# Reading a minibinder's interface with a DUF2493 protein

The starting design is a helical minibinder of 75 residues, modelled against a DUF2493 domain-containing protein from a marine sediment metagenome. The target sequence may represent just one domain of that protein.

Target sequence: MKVIVCGDRHWIGWAAIKRELERLPSDTVIIHGAAKGADTIAGVLGVRMGLEVRVYPAEWEQFGRAAGAIRNKWMLDARPNLVLAFHNDIRRSRGTANMIGIARKKGVEVKLFED

Starting design: MEEFLKKLSDEEFEVYIKLLALVEKSDDEKDLKYIAEGLRSLIKKTTNKEFKKALNELLDKIYEKIKKKRKKKKQ

Modelled complex:
Amino acid sequence: MKVIVCGDRHWIGWAAIKRELERLPSDTVIIHGAAKGADTIAGVLGVRMGLEVRVYPAEWEQFGRAAGAIRNKWMLDARPNLVLAFHNDIRRSRGTANMIGIARKKGVEVKLFED
Amino acid sequence: MEEFLKKLSDEEFEVYIKLLALVEKSDDEKDLKYIAEGLRSLIKKTTNKEFKKALNELLDKIYEKIKKKRKKKKQ
Repeated sequence: MKVIVCGDRHWIGWAAIKRELERLPSDTVIIHGAAKGADTIAGVLGVRMGLEVRVYPAEWEQFGRAAGAIRNKWMLDARPNLVLAFHNDIRRSRGTANMIGIARKKGVEVKLFED
Repeated sequence: MEEFLKKLSDEEFEVYIKLLALVEKSDDEKDLKYIAEGLRSLIKKTTNKEFKKALNELLDKIYEKIKKKRKKKKQ
């Protein structure tokens, strides 16, 4: 199973992320975009749980303001089964909103979690 | 390398996550140096070698952030 984790750059509630990752198969691969907060916590927690972690950093120097959206498309090209988004106000986050939107257009299940 | 994360207690992992978030949030070199000073003190007091490795990883992140900021100031 391949799961994208995204969300708030200020997210620190690792217990919420751990709870959702624990519900997934033991061979789950975590995919994240190297953003601060939810992405980084999911990566560190994934390693701690013994899961494979694949990181897709945005290329800000090359693509400027478009780098986040381009990176999100690259993560979708990996054919994930699920997106987990951890954010309290999705309307204030273009990156997380973009990830959710393009995932839904491709028919990928999205679960949104708030504090 | 990553194996030290598996060997942390929940309490140690909580501290690690909070410090990681603080390092990531901090962009001012003065603040980064303050965090590094605190990390070095904690490393001296900690007897758990796996937690020391985790804290040293955060120190490396701080030094990398400072290095990148100084590089961006180059004309």

The binder lays its second helix along a largely helical surface of the target. Binder F13 rests against target W14, V44, L45 and R48, binder I17 meets target W14 and I41, and binder Y16 and L20 touch target V44 and T40, respectively. Binder E14 forms a hydrogen bond with target W14, and binder E24 lies against target K36 and hydrogen-bonds to target T40.

At the other end of the site, target R48 forms a salt bridge with binder D10 and hydrogen-bonds to the backbone of binder L5, L8 and S9.

All structures and binding effects here are computed estimates, and only experiments could confirm them. Each candidate is built from, and compared with, the best design so far, called the parent. Changes always refer to binder residues.

## The far end of helix 2 and the N-terminus

What does K25Q, near the end of helix 2, do to the starting design?

The modelled interface improves greatly. Binder K25 has no lasting contact with the target, whereas Q25 lies against target H10 and hydrogen-bonds both to it and to the backbone of target R9. Glutamine's neutral amide can donate and accept hydrogen bonds, and it probably suits this arginine-bearing loop better than a positive charge does.

Nearby contacts shift too. Binder A21 reaches target I12, binder E24 gains a hydrogen bond to the backbone of target G37, and binder I17 trades target I41 for L45. This candidate becomes the parent.

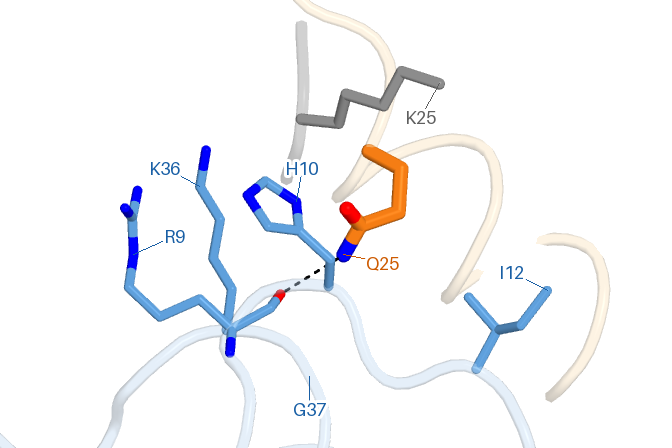
K25Q with target R9, H10, I12, K36 and G37, showing the old side chain in gray, the new one in orange and the target's residues in blue. These views use one predicted model apiece and draw its polar contacts as dashes; the text counts only contacts that most of the models share.

How does Y16W/L20Q/E24D, all on helix 2, compare with the parent?

It is far less likely to bind, by the model, which cannot place it reliably on the target. In the parent, binder Y16 grazes target V44, binder L20 covers target T40, and binder E24 hydrogen-bonds to target T40 and the G37 backbone. Tryptophan adds bulk, glutamine makes a nonpolar contact polar, and aspartate may be too short to reach glutamate's partners. Any of these could be responsible, and the parent stays.

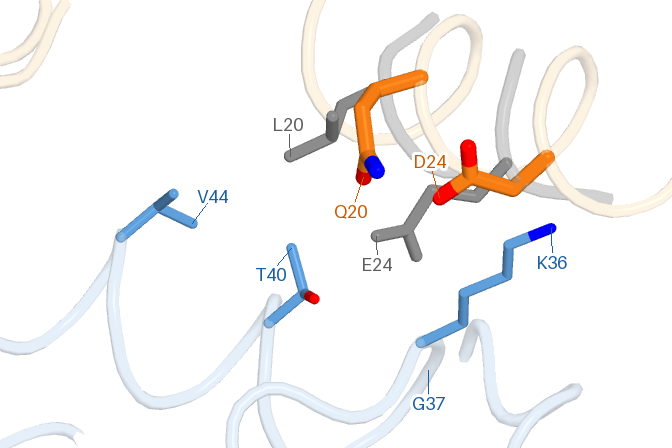
E24D and L20Q with target K36, G37, T40 and V44.

What follows from M1S, at the binder's N-terminus?

Computed binding goes up. Neither methionine nor serine keeps a contact with the target, so the contacts do not explain the gain. The change is carried forward.

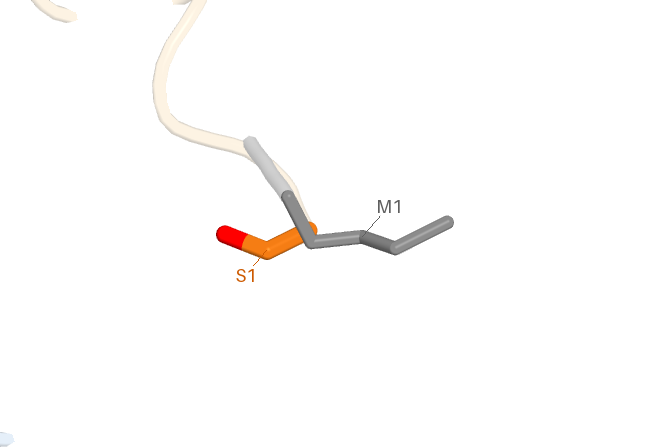
M1S, with no target residue close enough to be drawn.

## The middle of helix 2

How does the design respond to I17L, which moves a branch in the side chain?

It is predicted to bind more weakly. Binder I17 sits against target W14 and L45, while L17 keeps W14 but exchanges L45 for V44. Binder Q25 also loses a contact with target I12. The two side chains have the same size and similar hydrophobicity, which suggests that shape matters here. I17 is retained.

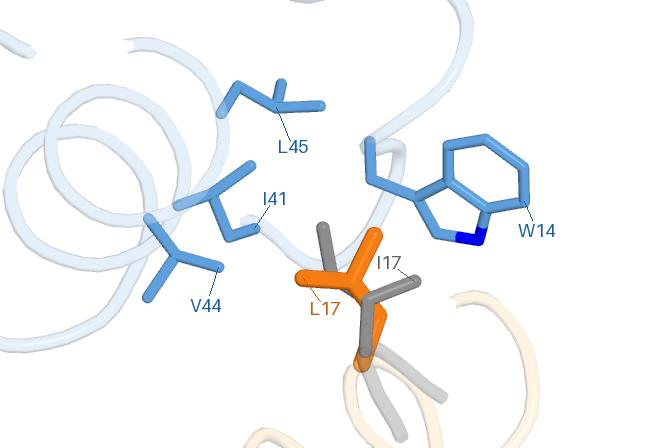
I17L with target W14, I41, V44 and L45.

And L20F, one turn further along the helix?

The modelled interface improves. Binder L20 reaches only target T40, but F20 spans T40 and V44, and binder I17 now meets target V44 as well. The broad nonpolar ring plausibly covers the methyl groups of this target helix more fully. The gain comes even though binder K6 loses contact with target V47 and R48, and binder Q25 with target I12. F20 joins the parent.

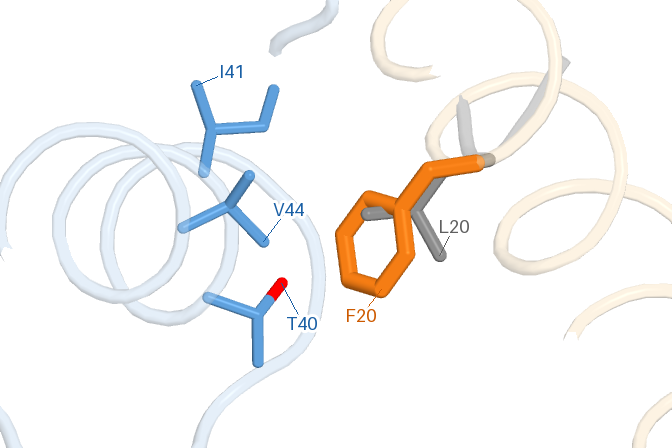
L20F with target T40, I41 and V44.

What happens with K18N/A21I/K30E, spread over helices 2 and 3?

This candidate is predicted to bind more tightly. Binder K18 only brushes target W14, whereas N18 forms a hydrogen bond with it. Binder A21 touches target I12 alone, and the larger I21 extends to target W14 and I41, apparently filling nonpolar space that alanine leaves open. Binder position 30 makes no lasting contact with either side chain. The new contacts at 18 and 21 are both plausible contributors, but neither change is tested alone. All three are carried forward.

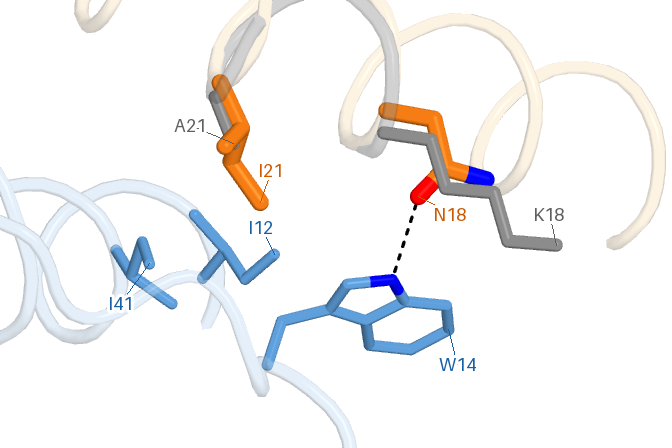
A21I and K18N with target I12, W14 and I41.

## The binder's loops and helix 4

Does S9T/T47D/K68E, in two loops and helix 4, alter the prediction?

Computed binding stays about level. Binder T9 skims target R48 just as S9 does, and binder positions 47 and 68 have no persistent target contact before or after. Binder K6 picks up a contact with target R48, to no evident benefit. The parent is kept.

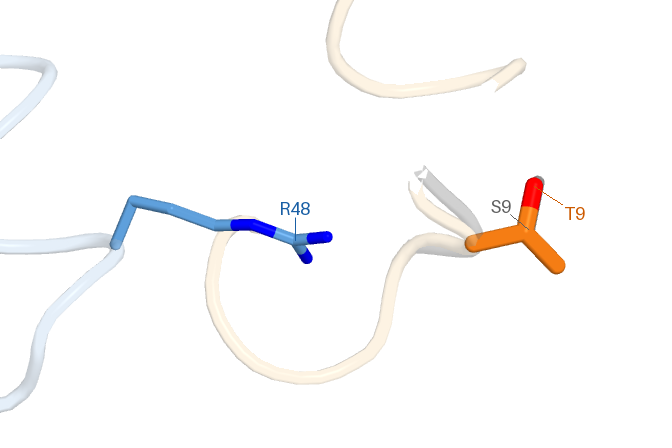
S9T with target R48.

What is the effect of N48D, in the loop before helix 4?

The modelled interface is essentially unchanged. Binder position 48 does not engage the target as asparagine or aspartate, so the added negative charge has no apparent partner there. The change is not adopted.

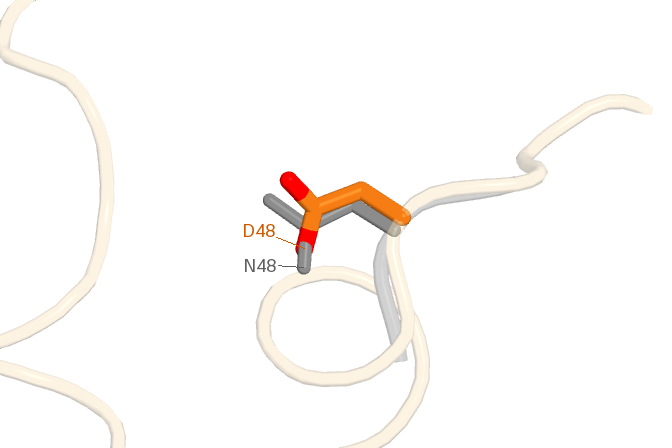
N48D, with no target residue close enough to be drawn.

How does E50N fare, in helix 4?

The candidate is about as likely to bind as the parent, by the model. Neither side chain at binder position 50 holds a target contact. Binder K6 again touches target R48 without moving the result, and E50 stays.

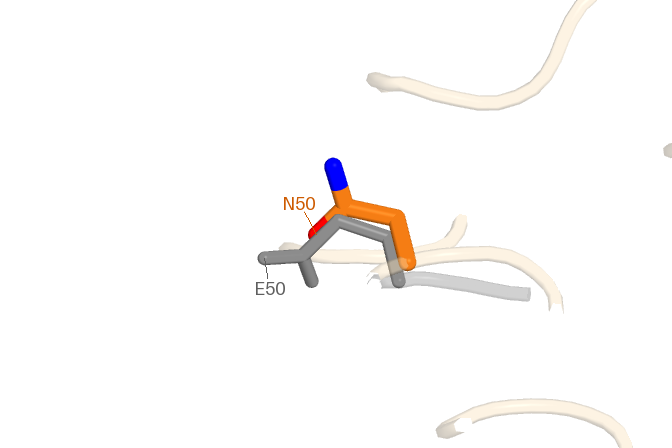
E50N, with no target residue close enough to be drawn.

## Around the start of helix 2, and along helix 4

What comes of E14I, early in helix 2?

Computed binding goes down sharply, and the model finds no dependable arrangement for the complex. In the parent, binder E14 lies against target W14. A hydrophobic residue might seem a natural neighbour for tryptophan, but glutamate offers a flexible stem with a charged tip that can stay in water. Isoleucine branches right beside the backbone and may fit poorly against the ring. With no reliable structure this remains an inference, and E14 is kept.

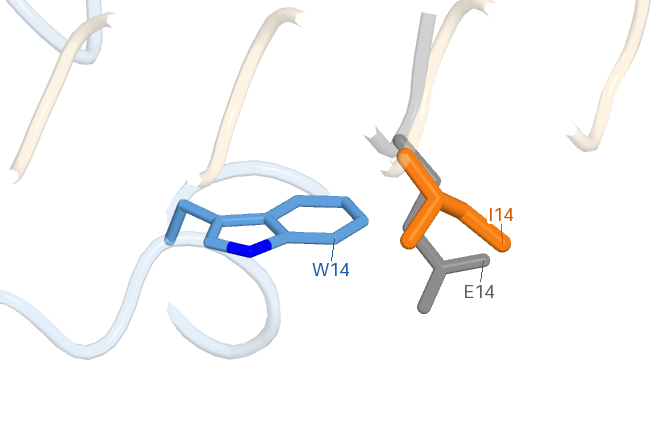
E14I, laid onto the parent's pose, with target W14.

What about K65E, a charge reversal in helix 4?

Predicted binding hardly moves. Binder position 65 has no regular contact with the target under either charge. Binder K6 gains a contact with target R48, and binder E24 a backbone hydrogen bond with target K36, yet these bring no clear advantage. The parent stands.

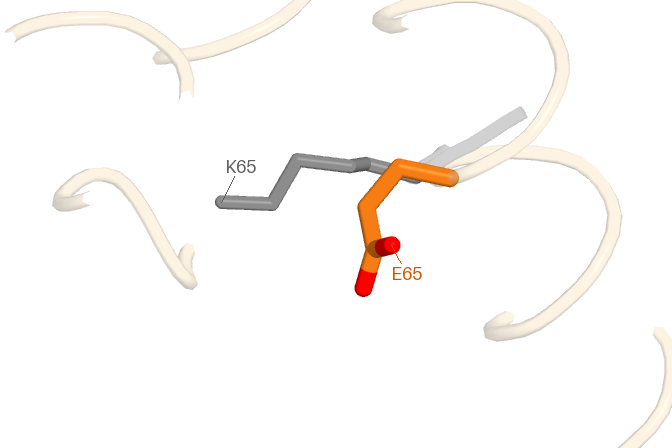
K65E, with no target residue close enough to be drawn.

What does S9T do by itself, in the loop leading into helix 2?

The modelled interface neither improves nor deteriorates appreciably. Serine and threonine both make only glancing contact with target R48, so the extra methyl group seems to have little to do. S9 remains.

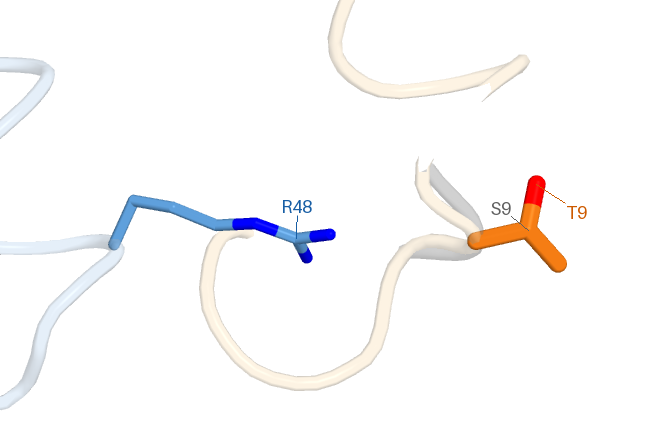
S9T with target R48.

## The face of helix 2 and the residues leading into it

How does I21F, an aromatic residue in place of an aliphatic one, turn out?

It is predicted to bind much more weakly. Binder I21 nestles among target I12, W14 and I41, while F21 keeps I12 and I41 but loses W14. The large, flat ring probably cannot fit this spot as isoleucine does. Phenylalanine's benefit at binder position 20 does not transfer to its neighbour, and I21 stays.

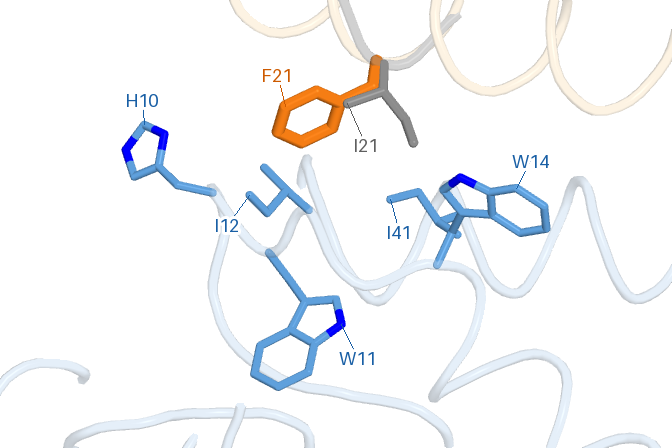
I21F with target H10, W11, I12, W14 and I41.

What is the result of K6T/I17R/F20Y, across helices 1 and 2?

The candidate is much less likely to bind, by the model, and has no trustworthy placement on the target. In the parent, binder K6 only skims target V47, R48 and G50. Binder I17, however, sits against target W14, V44 and L45, and binder F20 covers target T40 and V44. Arginine would bring a charge into that hydrophobic patch, and tyrosine adds a hydroxyl that may lack a partner. The arginine is a reasonable suspect, but the changes cannot be separated. None is kept.

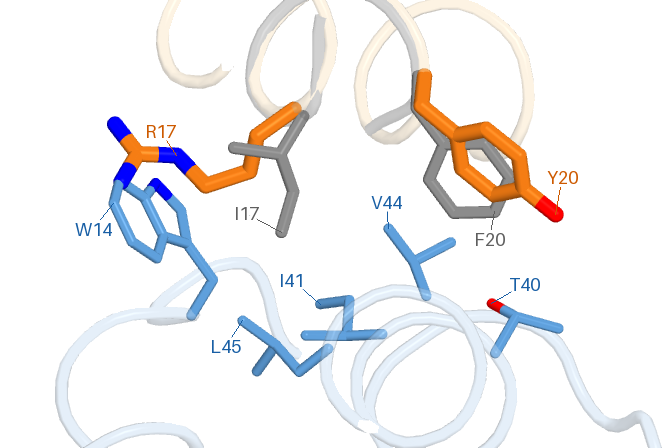
I17R and F20Y, laid onto the parent's pose, with target W14, T40, I41, V44 and L45.

How does L8M/E14T/I21R, in the first loop and helix 2, compare?

The modelled interface deteriorates severely. Binder M8 preserves the hydrogen bond to target R48, as expected for a bond made through the backbone, and binder T14 still touches target W14. Binder R21 holds on to target I12 but loses W14 and I41, and binder Y16 parts from target V44.

A long, charged residue seems ill suited to the nonpolar spot at binder position 21. However, threonine shares the branching of the isoleucine that fares badly at binder position 14, so it may contribute too. The parent is unchanged.

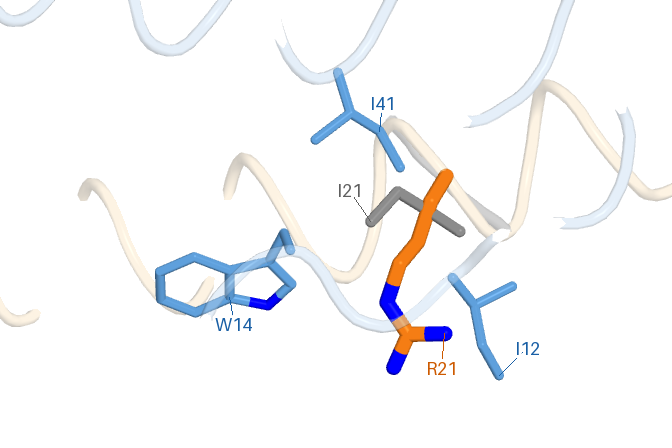
I21R with target I12, W14 and I41.

What does the longer side chain of S9Q bring to the first loop?

Computed binding is much the same. Binder Q9 grazes target R48, as serine and threonine do, suggesting that this position tolerates various neutral polar residues. The change is left out.

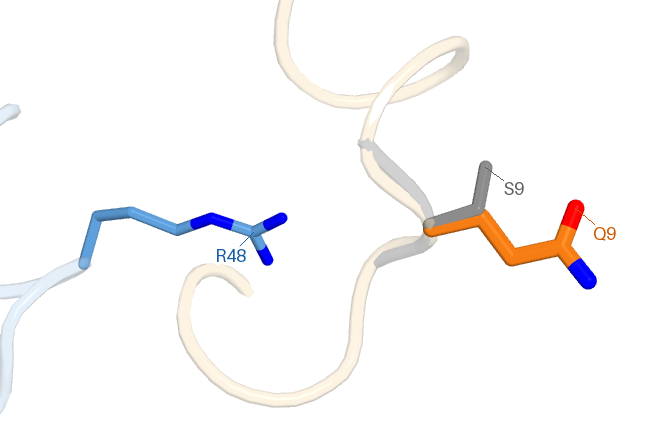
S9Q with target R48.

## The complete interface

The best design carries M1S/K18N/L20F/A21I/K25Q/K30E. It is predicted to bind far more tightly than the starting design, and the model places it with confidence.

Its sequence: SEEFLKKLSDEEFEVYINLFILVEQSDDEEDLKYIAEGLRSLIKKTTNKEFKKALNELLDKIYEKIKKKRKKKKQ

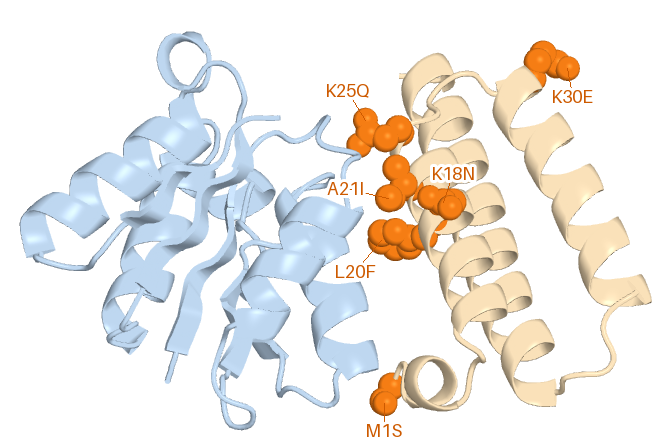
The whole final complex, with the target in pale blue, the binder in pale orange and the side chains that differ from the start as orange spheres.

The predictions favor a helix with a closely fitted hydrophobic centre. Binder F13 and I17 cover target V44 and L45, binder F20 spans target T40 and V44, and binder I21 fits among target I12, W14 and I41. Isoleucine is the preferred shape at 17 and 21, and a nonpolar ring at 20. Beside this centre, target W14 is flanked by binder E14, which is best left as glutamate, and by the hydrogen-bonding amide of binder N18.

Polar contacts secure both ends in the model. A neutral amide at binder position 25, the change with the largest computed gain, engages target H10 and the R9 backbone. Binder E24 hydrogen-bonds to target T40 and G37, and binder D27 forms a salt bridge with target K36. At the opposite end, target R48 pairs with binder D10 and the backbone of binder L5 and L8, an arrangement never directly tested by removing the acid.

The predictions argue against leucine at binder position 17, phenylalanine at 21 and isoleucine at 14. Less directly, they discourage arginine in the hydrophobic centre and disturbing binder positions 16, 20 and 24 together. They are largely indifferent to the changes tried at binder positions 9, 47, 48, 50, 65 and 68, and favor attention to shape and polarity along the contact face of helix 2.